Our target was a virion structural protein, and our binder an 84-residue helical minibinder. The site was a largely hydrophobic stretch of target strands, bordered by loops and a helical segment.

The target sequence: MADTVSTQTITDVAGSKTVMKFTNKSDGTGESLVEKMTSANLNHLSTSTKIARVIYSVNTTDPKGSVEILFEGTTNATALFLSGQGTIDLQTPAIQIANNAGTPTGDILFSTHNFVNGDSYSIILEVR

The starting binder: SHLSDAATLRIVARVARMLEEARDEISPGGAGRFMNMAKVLIKLRPEQRERFIELHVEHMPEEAQPAFQRLADRALEIIEEEEN

Folding the sequences together gives this model.
């Protein structure tokens, strides 16, 4: 059994940015450290890219429900947790979310927490 | 938004100084993770900030949670001071 997920590349321009949309419709299985952005398959994802903008809708029955976004490495590092709906806009370069994973790969993982059947998310993620 | 770039940078600098002073309580990796959280806190609506902090604290090792929570509360004070 597995959640029903999708990915869509919206923009992927080397030297500029990668923007992708991710969706999930949960059967209660959830996701654990699932690779969502792979630097080998993208033009502008590397160990030095930062998260600049997140547009999200995380819809859970449990008020503790969340989506964790992580940078992958030998030691993964949490970038942020998303709960509810909103926009996190870090367009000022000095405050963009930096990759602090141990021995980073540049790749990005998602984990869901406290998802049950019928829960869902829609997340647009921009890295620069 | 309503905070100037200068105020945003002041908050980041103040949080960095706080983390350096707390170096005996938080690892360098934990400090990096904290700084990323603080960057987001600046942009969140005030009513969202405590829940966001809770999400981070809940996923820390239990022995690290009190120090992380205390530093997070201080970061909120720093942000609120600059917003006023």
């Amino acid at each position: 059994m597995a959640d029903t997920v999708s990915t869509q590349t919206i923009t992927d321009v080397a030297g500029s940015k990668t923007v992708m949309k991710f969706t999930n419709k949960s059967d209660g299985t959830g996701e654990s450290l699932v690779e969502k952005m792979t630097s080998a398959n993208l033009n502008h994802l590397s160990t030095s890219t930062k998260i600049a903008r997140v547009i999200y809708s995380v819809n859970t029955t449990d008020p503790k429900g969340s989506v964790e976004i992580l940078f992958e490495g030998t030691t993964n590092a949490t970038a942020l947790f998303l709960s509810g709906q909103g926009t996190i806009d870090l367009q000022t370069p000095a405050i963009q979310i930096a990759n602090n994973a141990g021995t980073p790969t540049g790749d990005i993982l998602f984990s869901t927490h406290n998802f049950v059947n019928g829960d869902s998310y829609s997340i647009i993620l921009e890295v620069r | 938004s309503h905070l100037s770039d200068a105020a945003t940078l002041r908050i980041v600098a103040r949080v960095a100084r706080m983390l350096e002073e707390a170096r005996d309580e938080i690892s360098p990796g934990g400090a990096g993770r904290f700084m990323n959280m603080a960057k987001v806190l600046i942009k969140l609506r005030p009513e969202q900030r405590e829940r966001f902090i809770e999400l981070h604290v809940e996923h820390m090792p239990e022995e690290a949670q009190p120090a992380f929570q205390r530093l997070a509360d201080r970061a909120l004070e720093i942000i609120e001071e600059e917003e006023n």

All structures were computed, and each change's effect was inferred from the predicted interface rather than measured. Each candidate was built on, and compared with, the best design so far, the parent sequence. Residues are the binder's unless assigned to the target.

We began with R33Q and K39M in helix 2, and predicted binding was greatly reduced. Arg33 had hydrogen-bonded to target Thr78, and Lys39 to the backbone of target Gln96. Met39 still lay against target Ile95, but both bonds disappeared, a possible cause.

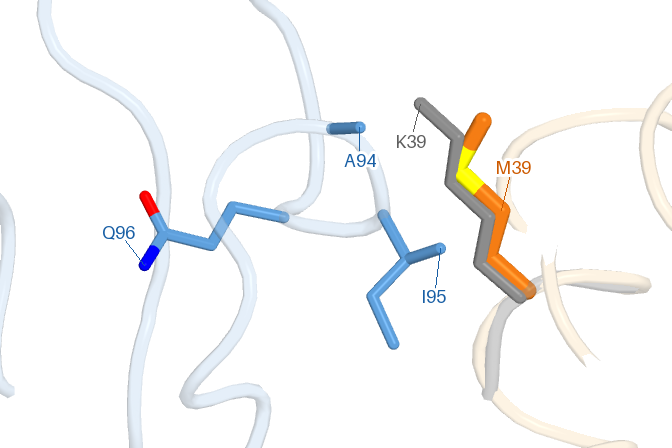
K39M beside target Ile95 and Gln96, with the old side chain gray, the new orange and the target blue. Each close-up shows one of several predicted models, with close polar atoms joined by dashes; the text counts only contacts that most of the models share.

R33K with N36D also sharply reduced predicted binding. Lys33 let go of target Thr78. Asn36 had rested on target Ile97 and bonded to the target's Ala98 backbone, whereas Asp36 bonded to target Asn100. A negative charge may have been unwelcome against that hydrophobic surface.

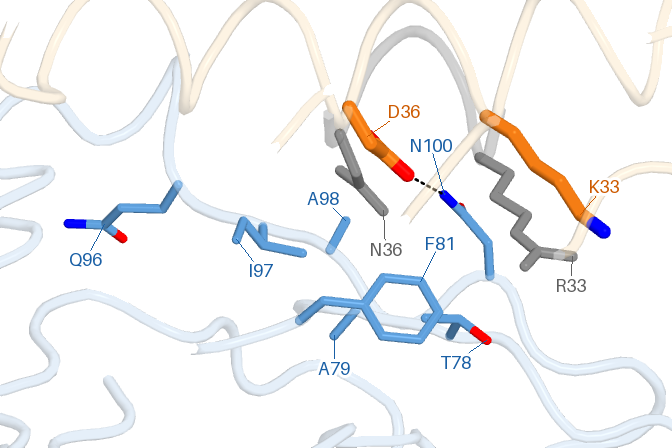
N36D and R33K near target Thr78, Ile97, Ala98 and Asn100.

Next came R33V and K39R, which improved predicted binding and gave us a new parent sequence. Val33 packed against target Thr78 without a hydrogen bond, and Arg39 stayed on target Ile95. Asn36 switched its backbone partner to target Ala79, while His56 and His59 gained hydrogen bonds. Perhaps the compact valine let the helices settle more comfortably.

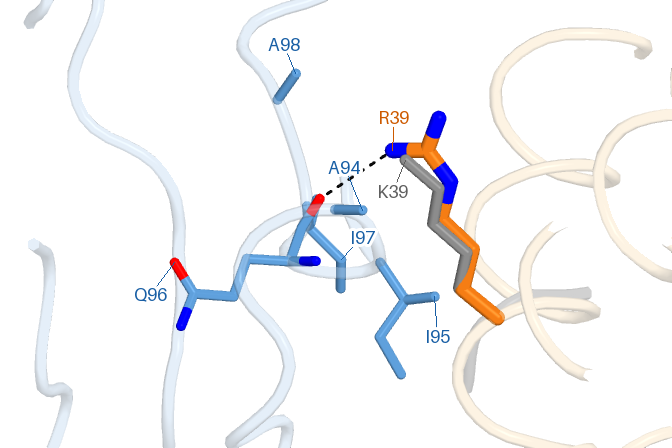
K39R beside target Ile95, Gln96 and Ile97.

With T8D, R39M, H56Y and H59I, predicted binding was greatly reduced. Asp8, in helix 1, put a charge against hydrophobic target Ile95, which Met39 also touched. In helix 3, Tyr56 moved a backbone bond from target Phe81 to Ala79, and Ile59 lost the bond to target Ser66. Any of these could have contributed.

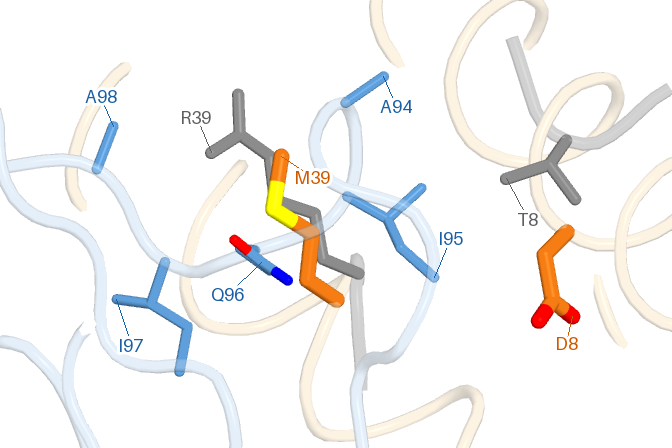
R39M and T8D around target Ile95.

The pair D5G and N36G brought a large reduction in predicted binding. Gly5 lost a hydrogen bond to target Thr92. Gly36 lost the bond to target Ala79 and only grazed target Ile97. Glycine's flexibility may also have loosened the helices.

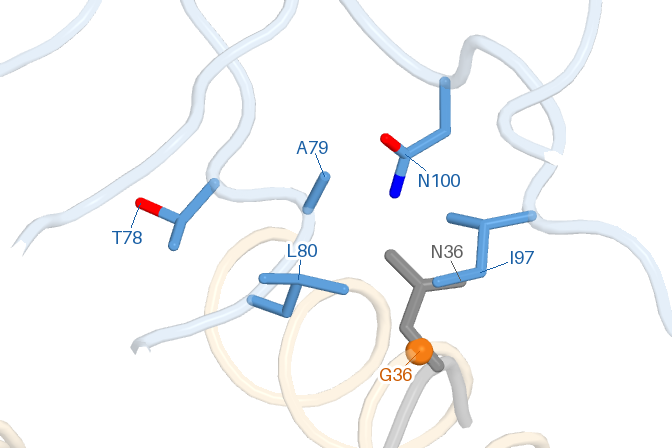
N36G near target Ala79 and Ile97.

T8V and R39K improved predicted binding, and both were carried forward. The restored Lys39 kept its contact with target Ile95 and regained the backbone bond to target Gln96. Val8 only brushed target Ile95, so the recovered bond was the more visible explanation, although the replacements were not separated.

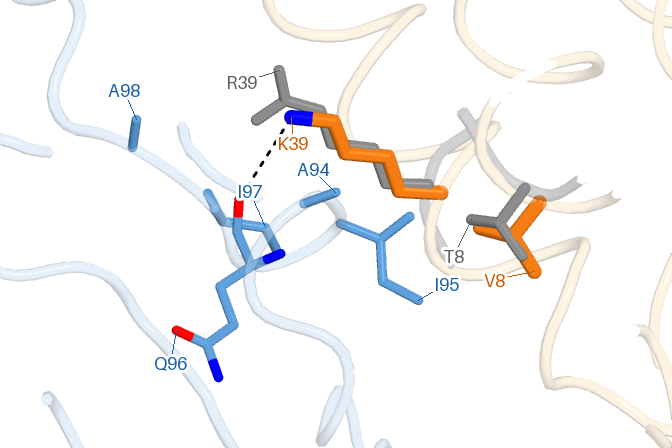
R39K and T8V near target Ile95 and Gln96.

For V33R with H59R, predicted binding was strongly reduced. Arg33 lacked valine's packing on target Thr78. Arg59 stayed against target Phe81 and His113, but its hydrogen bond moved from target Ser66 to His113, and His56 lost its backbone bond. The long side chains may have fitted poorly.

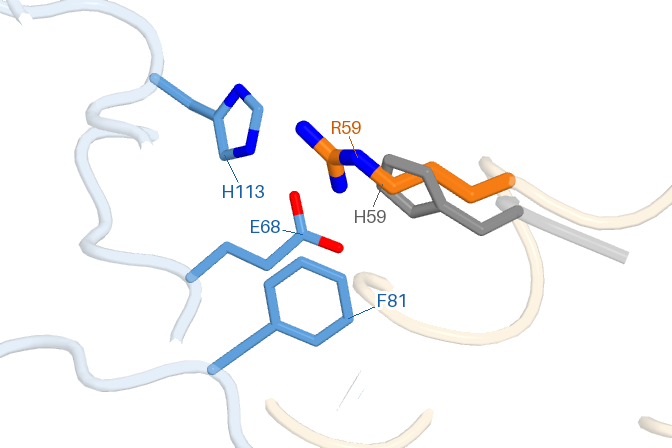
H59R near target Phe81 and His113, with the old binder overlaid on the new pose.

A candidate combining L9E, G29A, R45S and F52N improved predicted binding and became the parent sequence. In helix 3, Phe52 had leaned on target Ile88, while Asn52 instead bonded to the backbone of target Phe81, a plausible benefit of a small amide beside a strand. Glu9, like the leucine before it, scarcely reached the target, and positions 29 and 45 had no stable contact either way, though they could have acted indirectly.

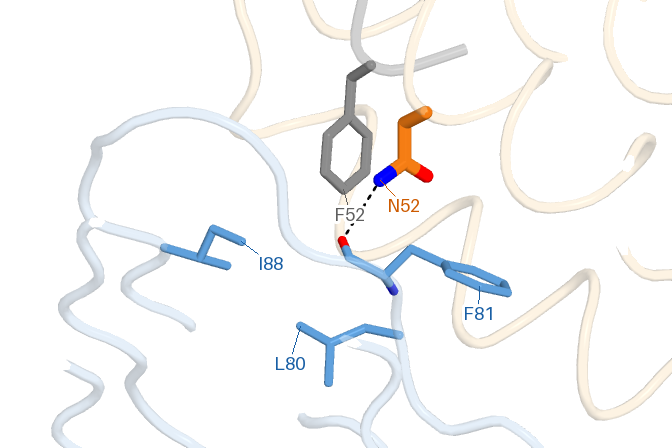
F52N beside target Leu80, Phe81 and Ile88.

Together, V12M, N36L, K39F and K43Y greatly reduced predicted binding. No reliable bound arrangement emerged, leaving no new contacts to interpret. The replacements did remove the side chains that had bonded to the backbone at target Ala98 and Gln96.

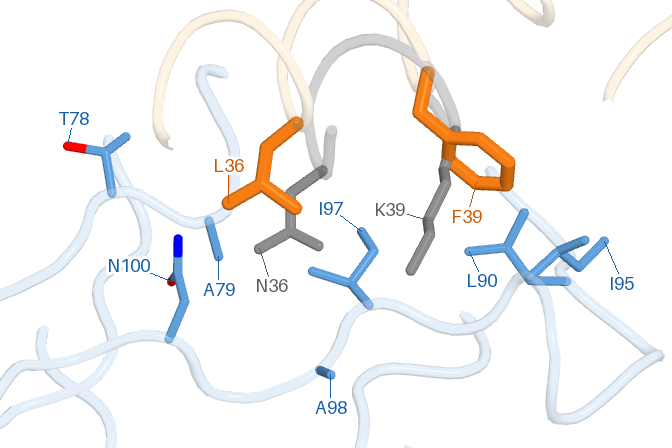
N36L and K39F with target Ile95, Ile97 and Ala98.

L55S and H59Y left predicted binding about unchanged, so the parent sequence stood. Ser55 lost leucine's contact with target Ser66 but still touched target Phe81. Tyr59 packed against target Phe81 and His113 without histidine's hydrogen bond, suggesting that another ring could serve there.

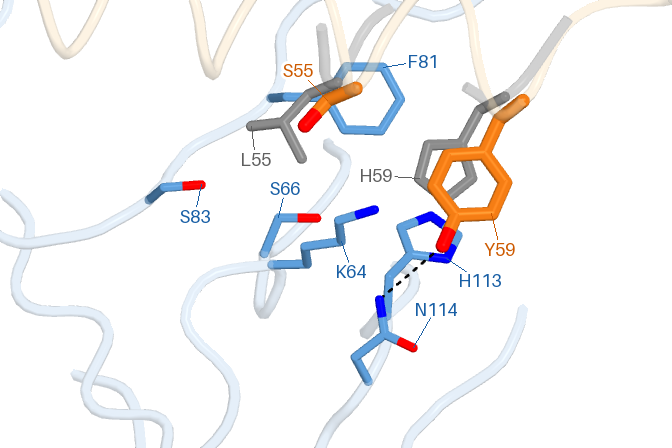
H59Y and L55S near target Ser66, Phe81 and His113.

After E9T, K43L, Q48F and L55M, predicted binding was reduced. Positions 9 and 48 lost faint contacts, while Leu43 added target Asp89 and Met55 added target Leu82 and Ser83. However, Val40 came away from target Leu80 and Ile97, and Leu44 from target Ile88, which may have outweighed the gains.

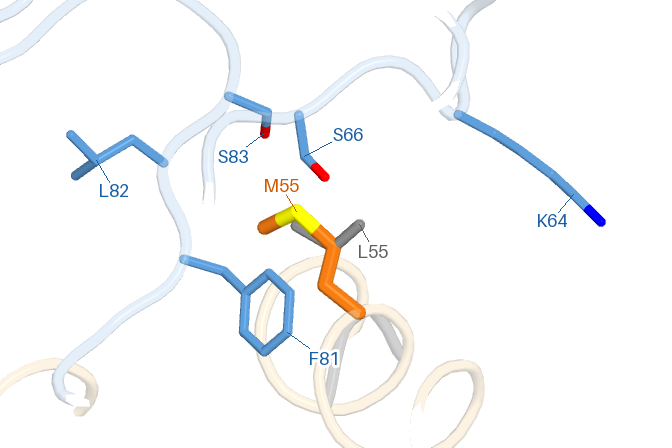
L55M beside target Ser66, Phe81, Leu82 and Ser83.

The replacements V12M, G32Y, V33S and K39D reduced predicted binding markedly. The binder shifted, and although Tyr32 bonded to the backbone of target Asn100, Met12 and Ser33 made no lasting contact. Asp39 lost lysine's hold on target Ile95 and Gln96, and Asn36 lost its partners too. A short acid probably could not supply lysine's reach or hydrogen-bond donor.

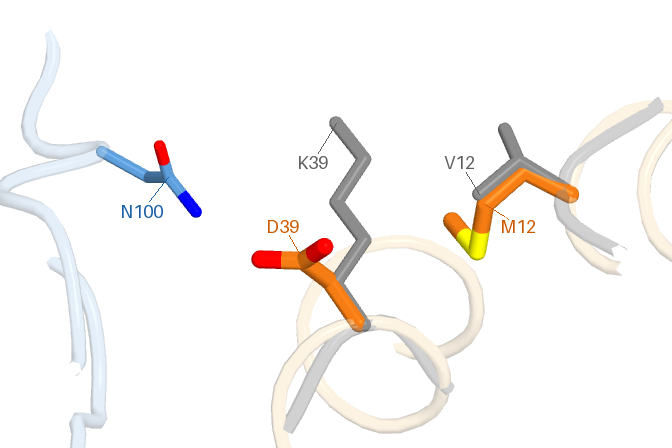
K39D and V12M with target Asn100, the old binder overlaid on the new pose.

With L44Y and E58S, predicted binding was essentially unchanged, and neither was kept. Tyr44, in a loop, stayed on target Ile88 and added a hydrogen bond to target Tyr56. Ser58 gave up glutamate's salt bridge to target Lys64. The effects may have cancelled, or both been small.

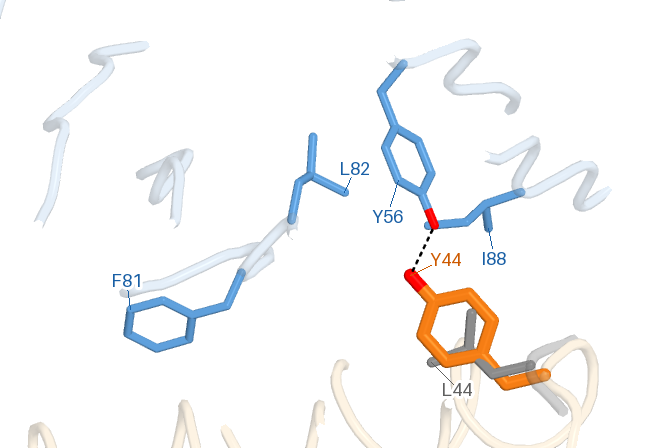
L44Y near target Tyr56 and Ile88.

Then came N36I and V40L, and predicted binding was greatly reduced. Ile36 touched target Ala79 and Ile97, but its side chain could not hydrogen-bond. Leu40 retained target Leu80 and Ile88 while losing target Ile97, and Lys39 lost its backbone bond. Hydrophobic bulk seemed a poor substitute for those polar links.

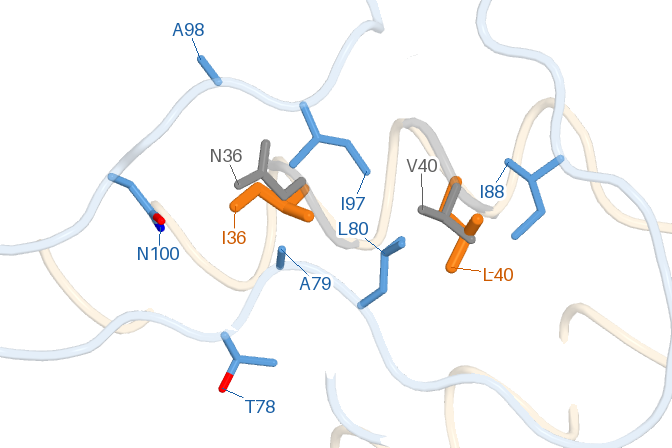
N36I and V40L among target Ala79, Leu80, Ile88 and Ile97.

Pairing K39L with V40L reduced predicted binding. Leu39 lay against target Ile95 and Ile97 but lacked the bond to target Gln96, and Leu40 again missed target Ile97. Since the previous candidate shared V40L and fell further, N36I appeared costlier than K39L in that setting.

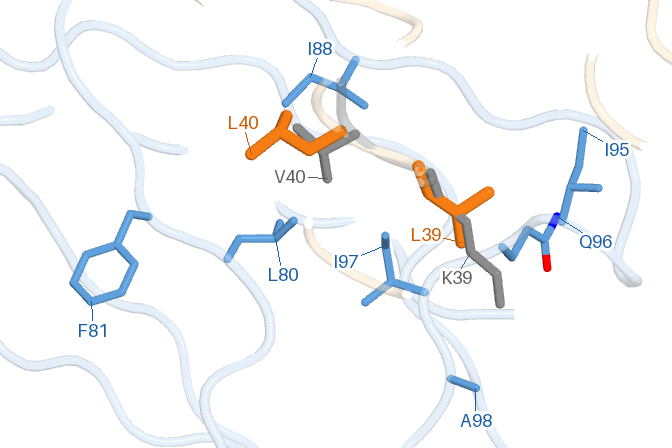
K39L and V40L near target Leu80, Ile95, Gln96 and Ile97.

D5Q and E9Y made little difference to predicted binding, and the parent sequence remained. Position 5 still only skimmed target Thr92. Tyr9 went beyond glutamate's glancing contacts, bonding to target Thr92 and packing against target Ala94 and Ile95. The contacts did not explain why this brought no gain.

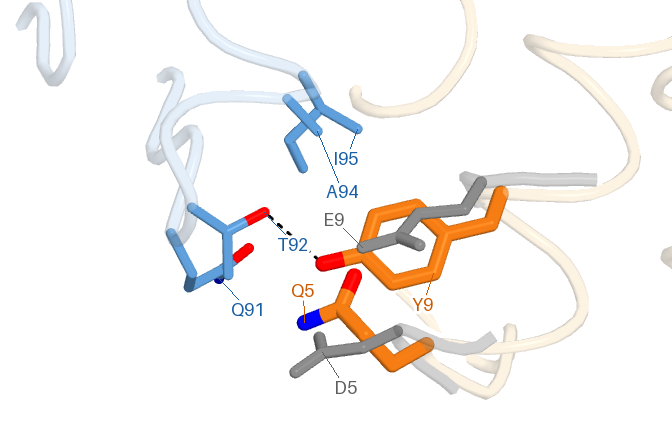
E9Y and D5Q beside target Thr92, Ala94 and Ile95.

In the candidate carrying G32R and N52Y, predicted binding was reduced. Arg32 gained a backbone bond to target Asn100, and Tyr52 kept the bond to target Phe81 while adding packing there. Yet Val33, Val40 and Lys43 lost target Thr78, Leu80 and Ile88 respectively, so the larger side chains may have unsettled helix 2.

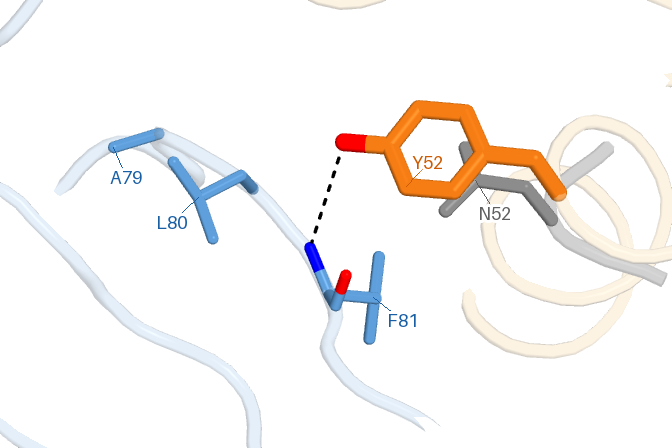
N52Y near target Ala79, Leu80 and Phe81.

The best design overall therefore carried T8V, L9E, G29A, R33V, R45S and F52N, with a confidently modelled interface and predicted binding greatly improved over the start.

Its sequence: SHLSDAAVERIVARVARMLEEARDEISPAGAGVFMNMAKVLIKLSPEQRERNIELHVEHMPEEAQPAFQRLADRALEIIEEEEN

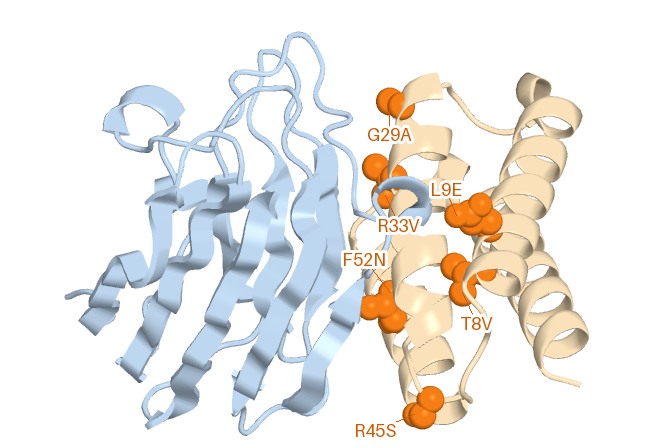
The final complex, with the target pale blue, the binder pale orange and side chains differing from the start as orange spheres.

So what did this target want? Replacements always came in groups, making these lessons inferences. On helix 2, the predictions favored compact valines at 33 and 40, the first against target Thr78 and the second among target Leu80, Ile88 and Ile97. They also favored Asn36 and Lys39, which combined packing with hydrogen bonds to the target backbone. Lys43 and Leu44 covered target Ile88, and Val8 met target Ile95. On helix 3, the favored arrangement had Asn52 bonding to the backbone of target Phe81, with Leu55, His56 and a ring at 59 packed around that residue.

The predictions argued against replacing Asn36, putting a hydrophobic or acidic residue at 39, enlarging Val40, or adding bulk that gained contacts at the expense of helix 2's existing fit.